Substitutions in an antibody Fv modelled against a GntR family regulator

The starting design is an antibody Fv that sits with loops from both chains against a largely helical surface of its target, a GntR family transcriptional regulator. Every structure and binding outcome described here is computed rather than measured.

Target sequence: MQLYIDNRSGAPIYDQIYSQIKDAILSGQVAEGAALPSIRALAKDLRISVITTKRAYDELENEGFIYTLPGKGCFVAERSTELLREENLRKIESHMQEIRRLANACRLTEQELDDMWRLQKEEAE

Starting design: VH: EVQLVQSGAEVKKPGSSVKVSCKASGYTFTSRTLHWVRQAPGQGLEWIGEINPKTGSTNYNQKFKDRATLTVDKSTSTAYMELSSLRSEDTAVYYCARLIADTSDPNGLDIWGQGTLVTVSS VL: DIQMTQSPSSVSASVGDRVTITCKASQGIYNELAWYQQKPGKSPKLLIYAGYGLASGVPSRFSDSGSGTDFTLTISSLQPEDFATYFCQQLDDYPLTFGGGTKVEIK

Co-folded model of the target and the binder:
Amino acid sequence: MQLYIDNRSGAPIYDQIYSQIKDAILSGQVAEGAALPSIRALAKDLRISVITTKRAYDELENEGFIYTLPGKGCFVAERSTELLREENLRKIESHMQEIRRLANACRLTEQELDDMWRLQKEEAE
Amino acid sequence: EVQLVQSGAEVKKPGSSVKVSCKASGYTFTSRTLHWVRQAPGQGLEWIGEINPKTGSTNYNQKFKDRATLTVDKSTSTAYMELSSLRSEDTAVYYCARLIADTSDPNGLDIWGQGTLVTVSS
Amino acid sequence: DIQMTQSPSSVSASVGDRVTITCKASQGIYNELAWYQQKPGKSPKLLIYAGYGLASGVPSRFSDSGSGTDFTLTISSLQPEDFATYFCQQLDDYPLTFGGGTKVEIK
């Protein structure tokens, strides 16, 4: 698993780590039960503090994406269908908010938005 | 206004326990880790440990691991530090402090409580 | 544990003097160092978190330099309100250790 820190993004470093690991787990890039790097190993690789790395792992564990076995390390948790569905619904809502913002900027009518969605449906079928 | 307000001074006998509270206001309590630091009279600062108020995750200075317990109450935005098996050398001012905003990797304790004097004497 | 060696332990100075305080880490800590000011009977106050500048409300006469293991706090022209004890702290790895402190006293 390769992580990337963008100092220009404005997002907190722990959140960048959290988001990238979360996305890797949800996409299947990192398998259930796979070991994650230790917080010290990851901090060294990314040239950041151990306390920042621990913050990211704390957040992942709090949300059920990873778990810790004392003396053994951190591991990708078994995902449930409901956890995956909930995360995808949040992403859908976020994209809808952005669509509404852009539509308002362009002064699109409700009908024009409906037409755009209908066209997208046809292309996916 | 961001504030950390601690409980009042305590006088304790050796072998007893003390629980110091730290009430946060003016910011989202769960957004920042809280740290505990002590200072014996005329001495330097000593890090005791930290707690993530969102998750309850802790990390302790090994010196205190068997005696210190950090907890939070999210409903009252209050952190607690309990120190057991008190000795005279535990006489110190105990501070709670908040970790700075996490927009970059460099860290620091940007808001401190007023301190709580704990005196351990027979 | 990462040891923070702070020097000098005290300095006697006059208003207007330039004061330099150093901290050395027992291992590399990147830029993960903070400086605090503490006046008698008061809580420590964050002055600088290294590499990113002064904390809110801290006068521009305070500056820092260094990275890795060797760090310096400089007060370019000492003012009456600067007579205090100064501490460094590393925030790279647990436990988050402090330097021993430097007391800046009026001469």

Residues are numbered sequentially along each chain, not by an antibody scheme. Heavy Leu99 and Asn107 and light Leu91, Tyr94 and Leu96 gather around target Ile51, while heavy Asp105 hydrogen bonds to target Ser49 and Thr52. The light chain also meets target Arg40, Arg47 and Val50. Further along, heavy Asp102 forms a salt bridge with target Arg55, and heavy Lys54 forms one with target Glu59.

When heavy N52T is introduced in the first step, the predicted complex is far weaker. Asn52, in CDR-H2, only grazes target Arg55, Asp58 and Glu59, yet with threonine there the Fv cannot be placed reliably on the target. Such faint contacts do not explain the loss, although a β-branched side chain might disturb the shape of the loop. Asn52 stays.

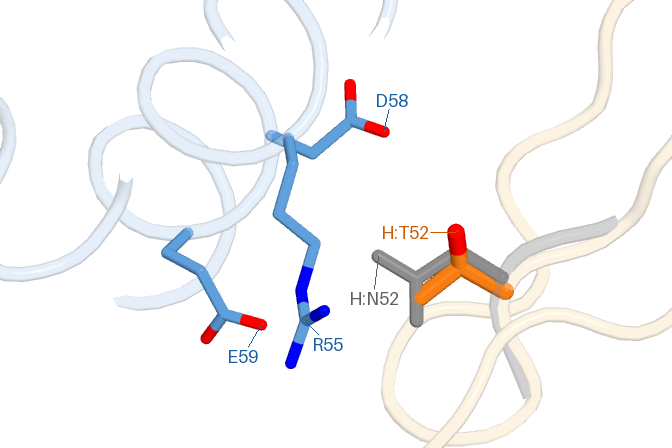
Heavy N52T laid onto the earlier design's pose, with the old side chain gray, the new one orange, and target Arg55, Asp58 and Glu59 blue. Only one of the repeated predictions is pictured each time, with dashes for its possible hydrogen bonds; the text counts only contacts that most of the models share.

In terms of predicted binding, light Y30F is neither a gain nor a loss relative to the starting design. Tyr30, in CDR-L1, lies against target Arg47, and phenylalanine does the same, which suggests that the hydroxyl adds little. The substitution is not kept.

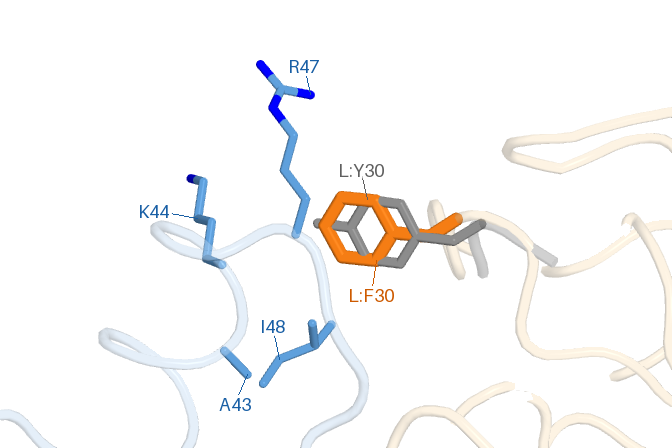
Light Y30F with target Ala43, Lys44, Arg47 and Ile48.

The heavy S57Y variant looks, in the model, like a much worse binder than the starting design. Ser57, in CDR-H2, hydrogen bonds to target Lys54 and Asp58, whereas the tyrosine variant finds no convincing binding position. Tyrosine has a hydroxyl too, but its ring probably carries it too far out for those bonds and may crowd the target helix. Serine is retained.

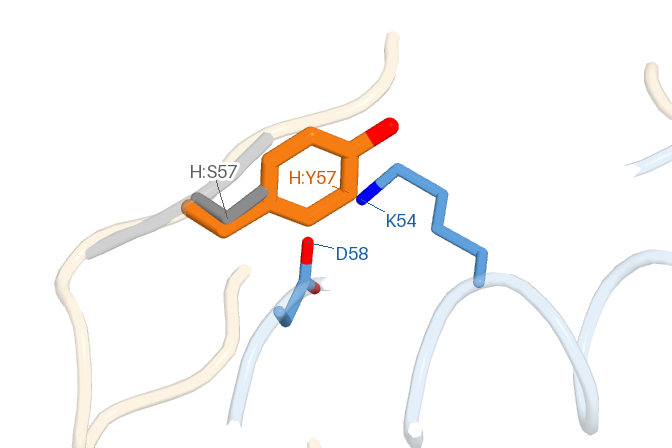
Heavy S57Y laid onto the earlier design's pose, with target Lys54 and Asp58.

If light Y94K is engineered into the Fv, the target is expected to find it a far looser partner. Tyr94, in CDR-L3, covers target Val50, Ile51 and Lys54, and with lysine no trustworthy arrangement of the complex emerges. The likely trouble is that a broad packing surface gives way to a positive charge, set beside hydrophobic residues and another lysine. Tyr94 stays.

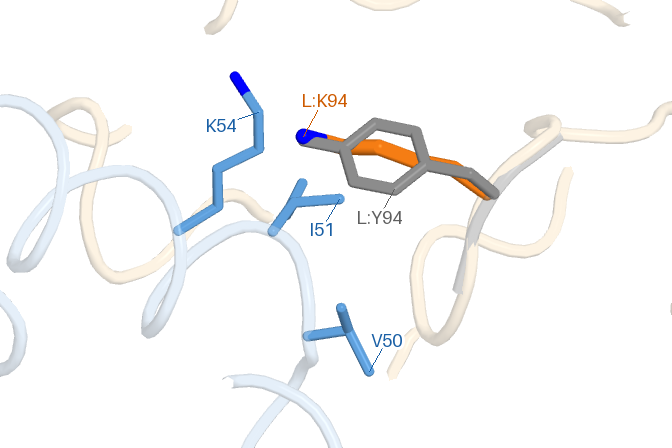
Light Y94K laid onto the earlier design's pose, with target Val50, Ile51 and Lys54.

When light Y30L is introduced, the modelled complex is tighter. Where tyrosine leans on target Arg47, leucine settles against target Ile48. Pairing aliphatic side chains plausibly buries nonpolar surface better here than either aromatic ring does. This variant becomes the best design so far.

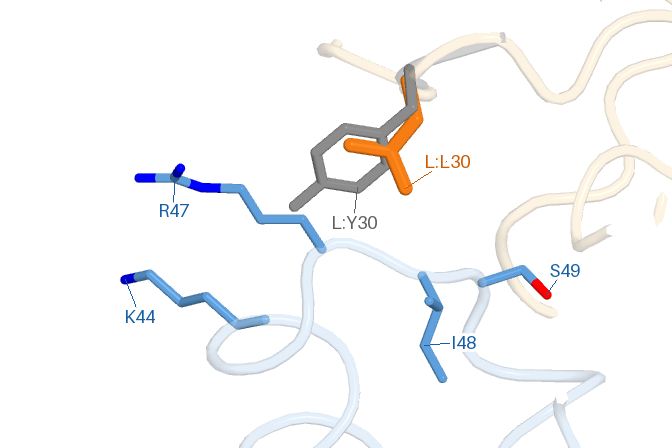
Light Y30L with target Lys44, Arg47, Ile48 and Ser49.

For computed binding, heavy S31D is level with the best design so far. Ser31, in CDR-H1, hydrogen bonds to target Arg55 through its backbone, and aspartate keeps that bond. An acid near an arginine could form a salt bridge, but none appears, and serine is retained.

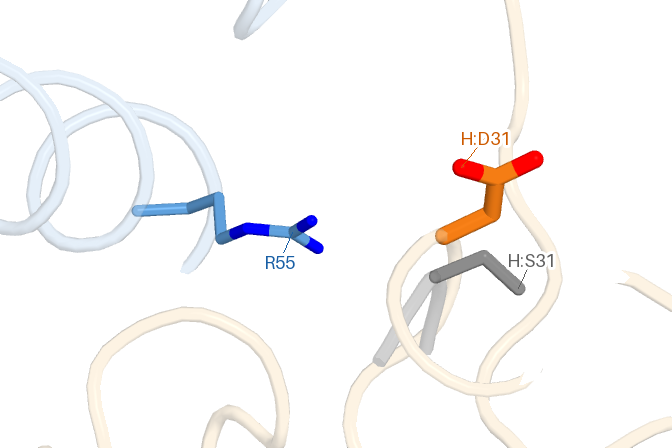
Heavy S31D with target Arg55.

The heavy L99T variant is predicted to be a far worse binder than the best design so far. Leu99, in CDR-H3, is part of the cluster around target Ile51, and with threonine the Fv has no well-defined seat on the target. The shorter, more polar side chain presumably leaves the isoleucine poorly covered. Leucine stays.

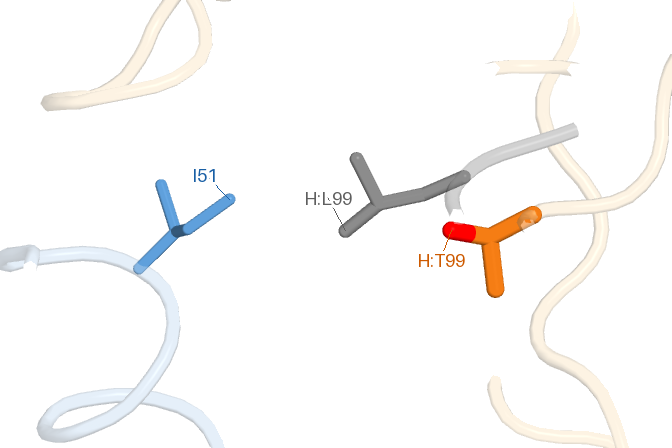
Heavy L99T with target Ile51.

With light E32N built in, the Fv is expected to be a tighter partner for the target. Glu32, in CDR-L1, rests against target Ser49, which asparagine only brushes in this model. Nearby, light Leu30 now reaches target Arg47 as well as Ile48. The gain may come from that extra packing, or from no longer partly burying a carboxylate that has no salt bridge to the target. Asn32 is carried forward with Leu30.

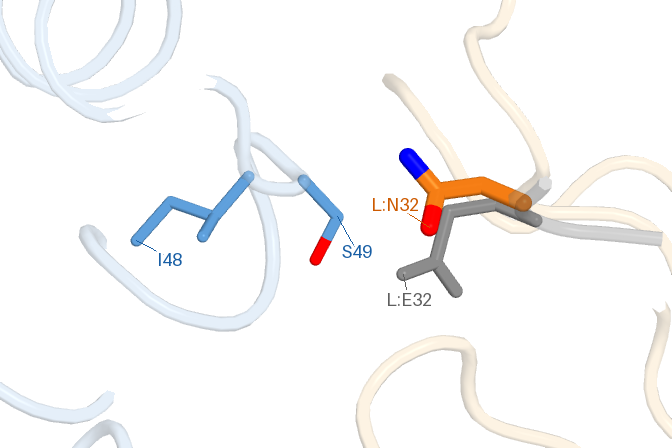
Light E32N with target Ile48 and Ser49.

When light D93L is introduced, the predicted complex is far weaker. Asp93, in CDR-L3, forms a salt bridge with target Arg40 and touches target Val50, while leucine hardly engages either. Light Leu30 also loses its hold on target Arg47 and Ile48, and light Asp92 loses its backbone hydrogen bond with target Val50, as though the light chain has slipped. Light Asp92 takes over the salt bridge, and heavy Asn59 and Asn107 gain contacts with target Lys54 and Ser49 respectively, but these evidently do not compensate. The substitution is dropped.

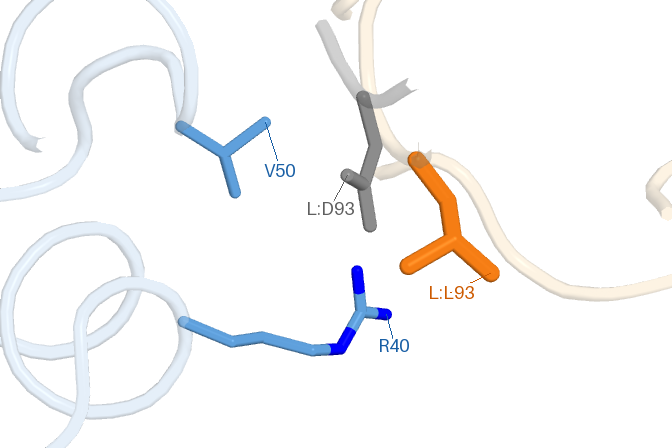
Light D93L with target Arg40 and Val50.

In terms of modelled binding, light D93N is a setback from the best design so far, though a smaller one than leucine. Asparagine keeps the contact with target Val50 but loses the salt bridge to target Arg40, and heavy Asn59 again picks up target Lys54. Because asparagine is so close to aspartate in shape, the charge itself appears to matter. Asp93 stays.

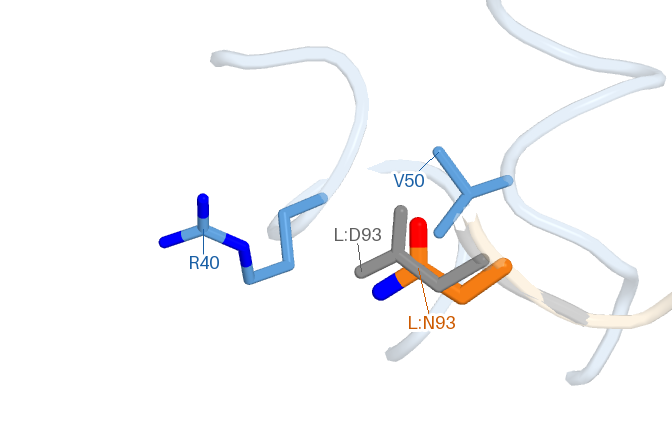
Light D93N with target Arg40 and Val50.

The heavy T30I variant looks, by prediction, like neither a better nor a worse binder than the best design so far. Thr30, in CDR-H1, only skims target Arg55, and isoleucine makes no lasting contact. The position seems too peripheral for added hydrophobic surface to help, and threonine remains.

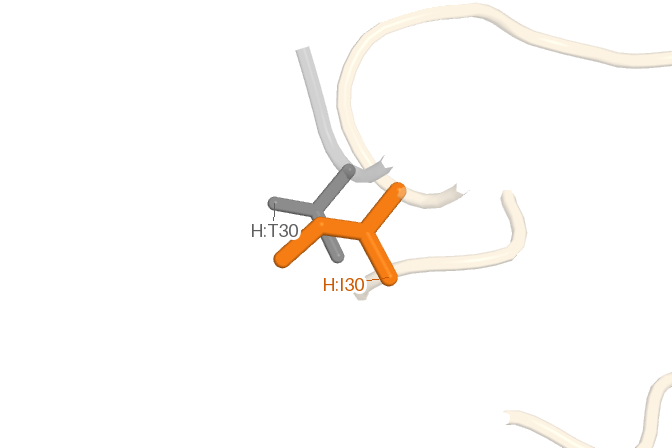
Heavy T30I, with no target residue close enough to be drawn.

If heavy S31D is made again, now with light Asn32 present, the target is expected to find the Fv an essentially unchanged partner. Serine and aspartate both make the backbone hydrogen bond to target Arg55, so the main chain appears to be what counts here. The substitution is again left out.

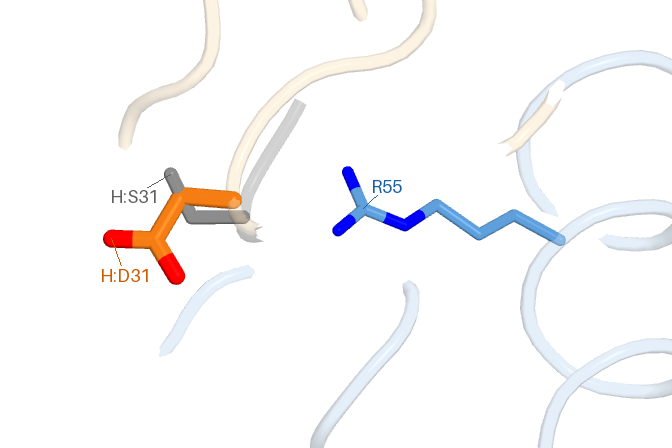
Heavy S31D beside target Arg55.

When light Y94I is introduced, the computed complex is weaker. Tyrosine spans target Val50, Ile51 and Lys54, but isoleucine makes only glancing contact with Ile51 and Lys54. Heavy Ser57 also loses its hydrogen bond to target Lys54, while light Asp92 gains a backbone bond with target Ile51. Isoleucine is less damaging than lysine was in the earlier step, suggesting that a nonpolar side chain helps but cannot replace the reach and flat face of the ring. Tyr94 is retained.

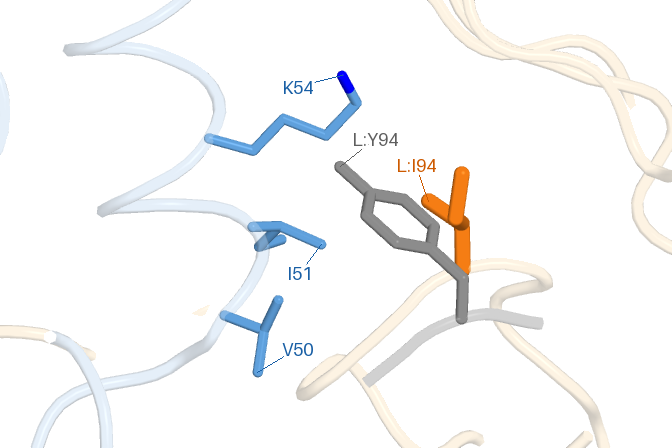
Light Y94I with target Val50, Ile51 and Lys54.

As far as predicted binding goes, heavy N107D is neither a gain nor a loss. Although Asn107, in CDR-H3, touches target Ile51 in the starting model, it has no persistent target contact in the best design so far, and neither does aspartate. The added charge apparently has nothing to work with, and asparagine stays.

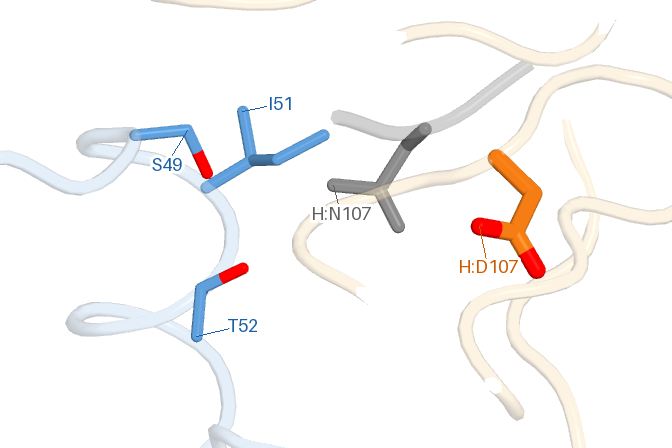
Heavy N107D with target Ser49, Ile51 and Thr52.

The light D92Y variant is modelled as a better binder than the best design so far. Asp92, in CDR-L3, offers only a backbone-to-backbone hydrogen bond with target Val50. Tyrosine preserves it and lays its side chain across target Ile48, Ser49 and Val50, a largely nonpolar stretch that probably suits a ring better than a carboxylate. Heavy Glu50 also gains a salt bridge with target Lys54, and heavy Thr103 meets target Ala11, so some of the benefit may be indirect. Tyr92 is kept.

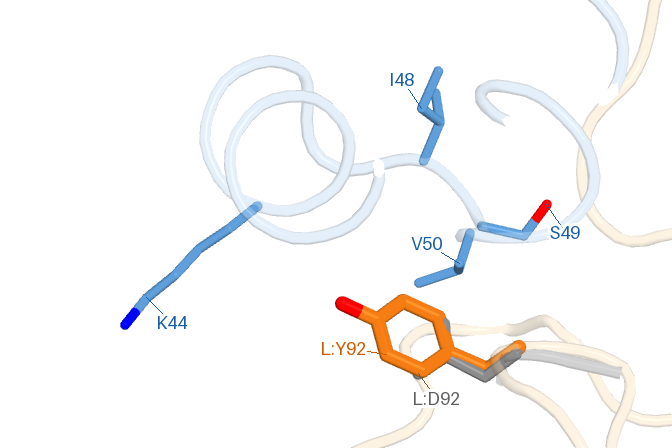
Light D92Y with target Lys44, Ile48, Ser49 and Val50.

The best design overall carries light Y30L, E32N and D92Y, with the heavy chain unchanged. It is predicted to bind far better than the starting design, and its interface is modelled with confidence.

Final design: VH: EVQLVQSGAEVKKPGSSVKVSCKASGYTFTSRTLHWVRQAPGQGLEWIGEINPKTGSTNYNQKFKDRATLTVDKSTSTAYMELSSLRSEDTAVYYCARLIADTSDPNGLDIWGQGTLVTVSS VL: DIQMTQSPSSVSASVGDRVTITCKASQGILNNLAWYQQKPGKSPKLLIYAGYGLASGVPSRFSDSGSGTDFTLTISSLQPEDFATYFCQQLYDYPLTFGGGTKVEIK

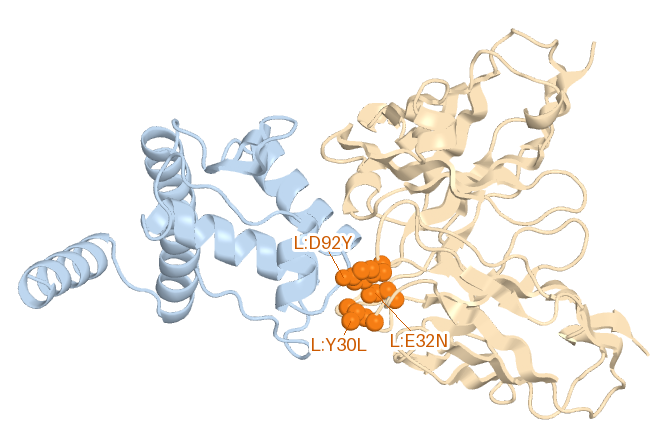
The whole final complex, with the target pale blue, the binder pale orange and the side chains that differ from the start as orange spheres.

The predictions favor a binder that covers the target from Ile48 to Ile51 with well-fitted nonpolar side chains: leucine at light 30 and heavy 99, and tyrosine at light 92 and 94. Around that patch they favor aspartate at light 93 for target Arg40, a small hydrogen-bonding serine at heavy 57 for target Lys54 and Asp58, and asparagine at heavy 52 and light 32. Light Leu91 and Leu96 and heavy Lys54 and Asp105 contact the target in both the starting and final models, though no step tests them.

The substitutions tried at heavy 30, 31 and 107 make little predicted difference. What the models disfavor is a bulky ring at heavy 57, threonine at heavy 52 or 99, loss of the negative charge at light 93, and replacement of the ring at light 94 with a smaller or positively charged side chain.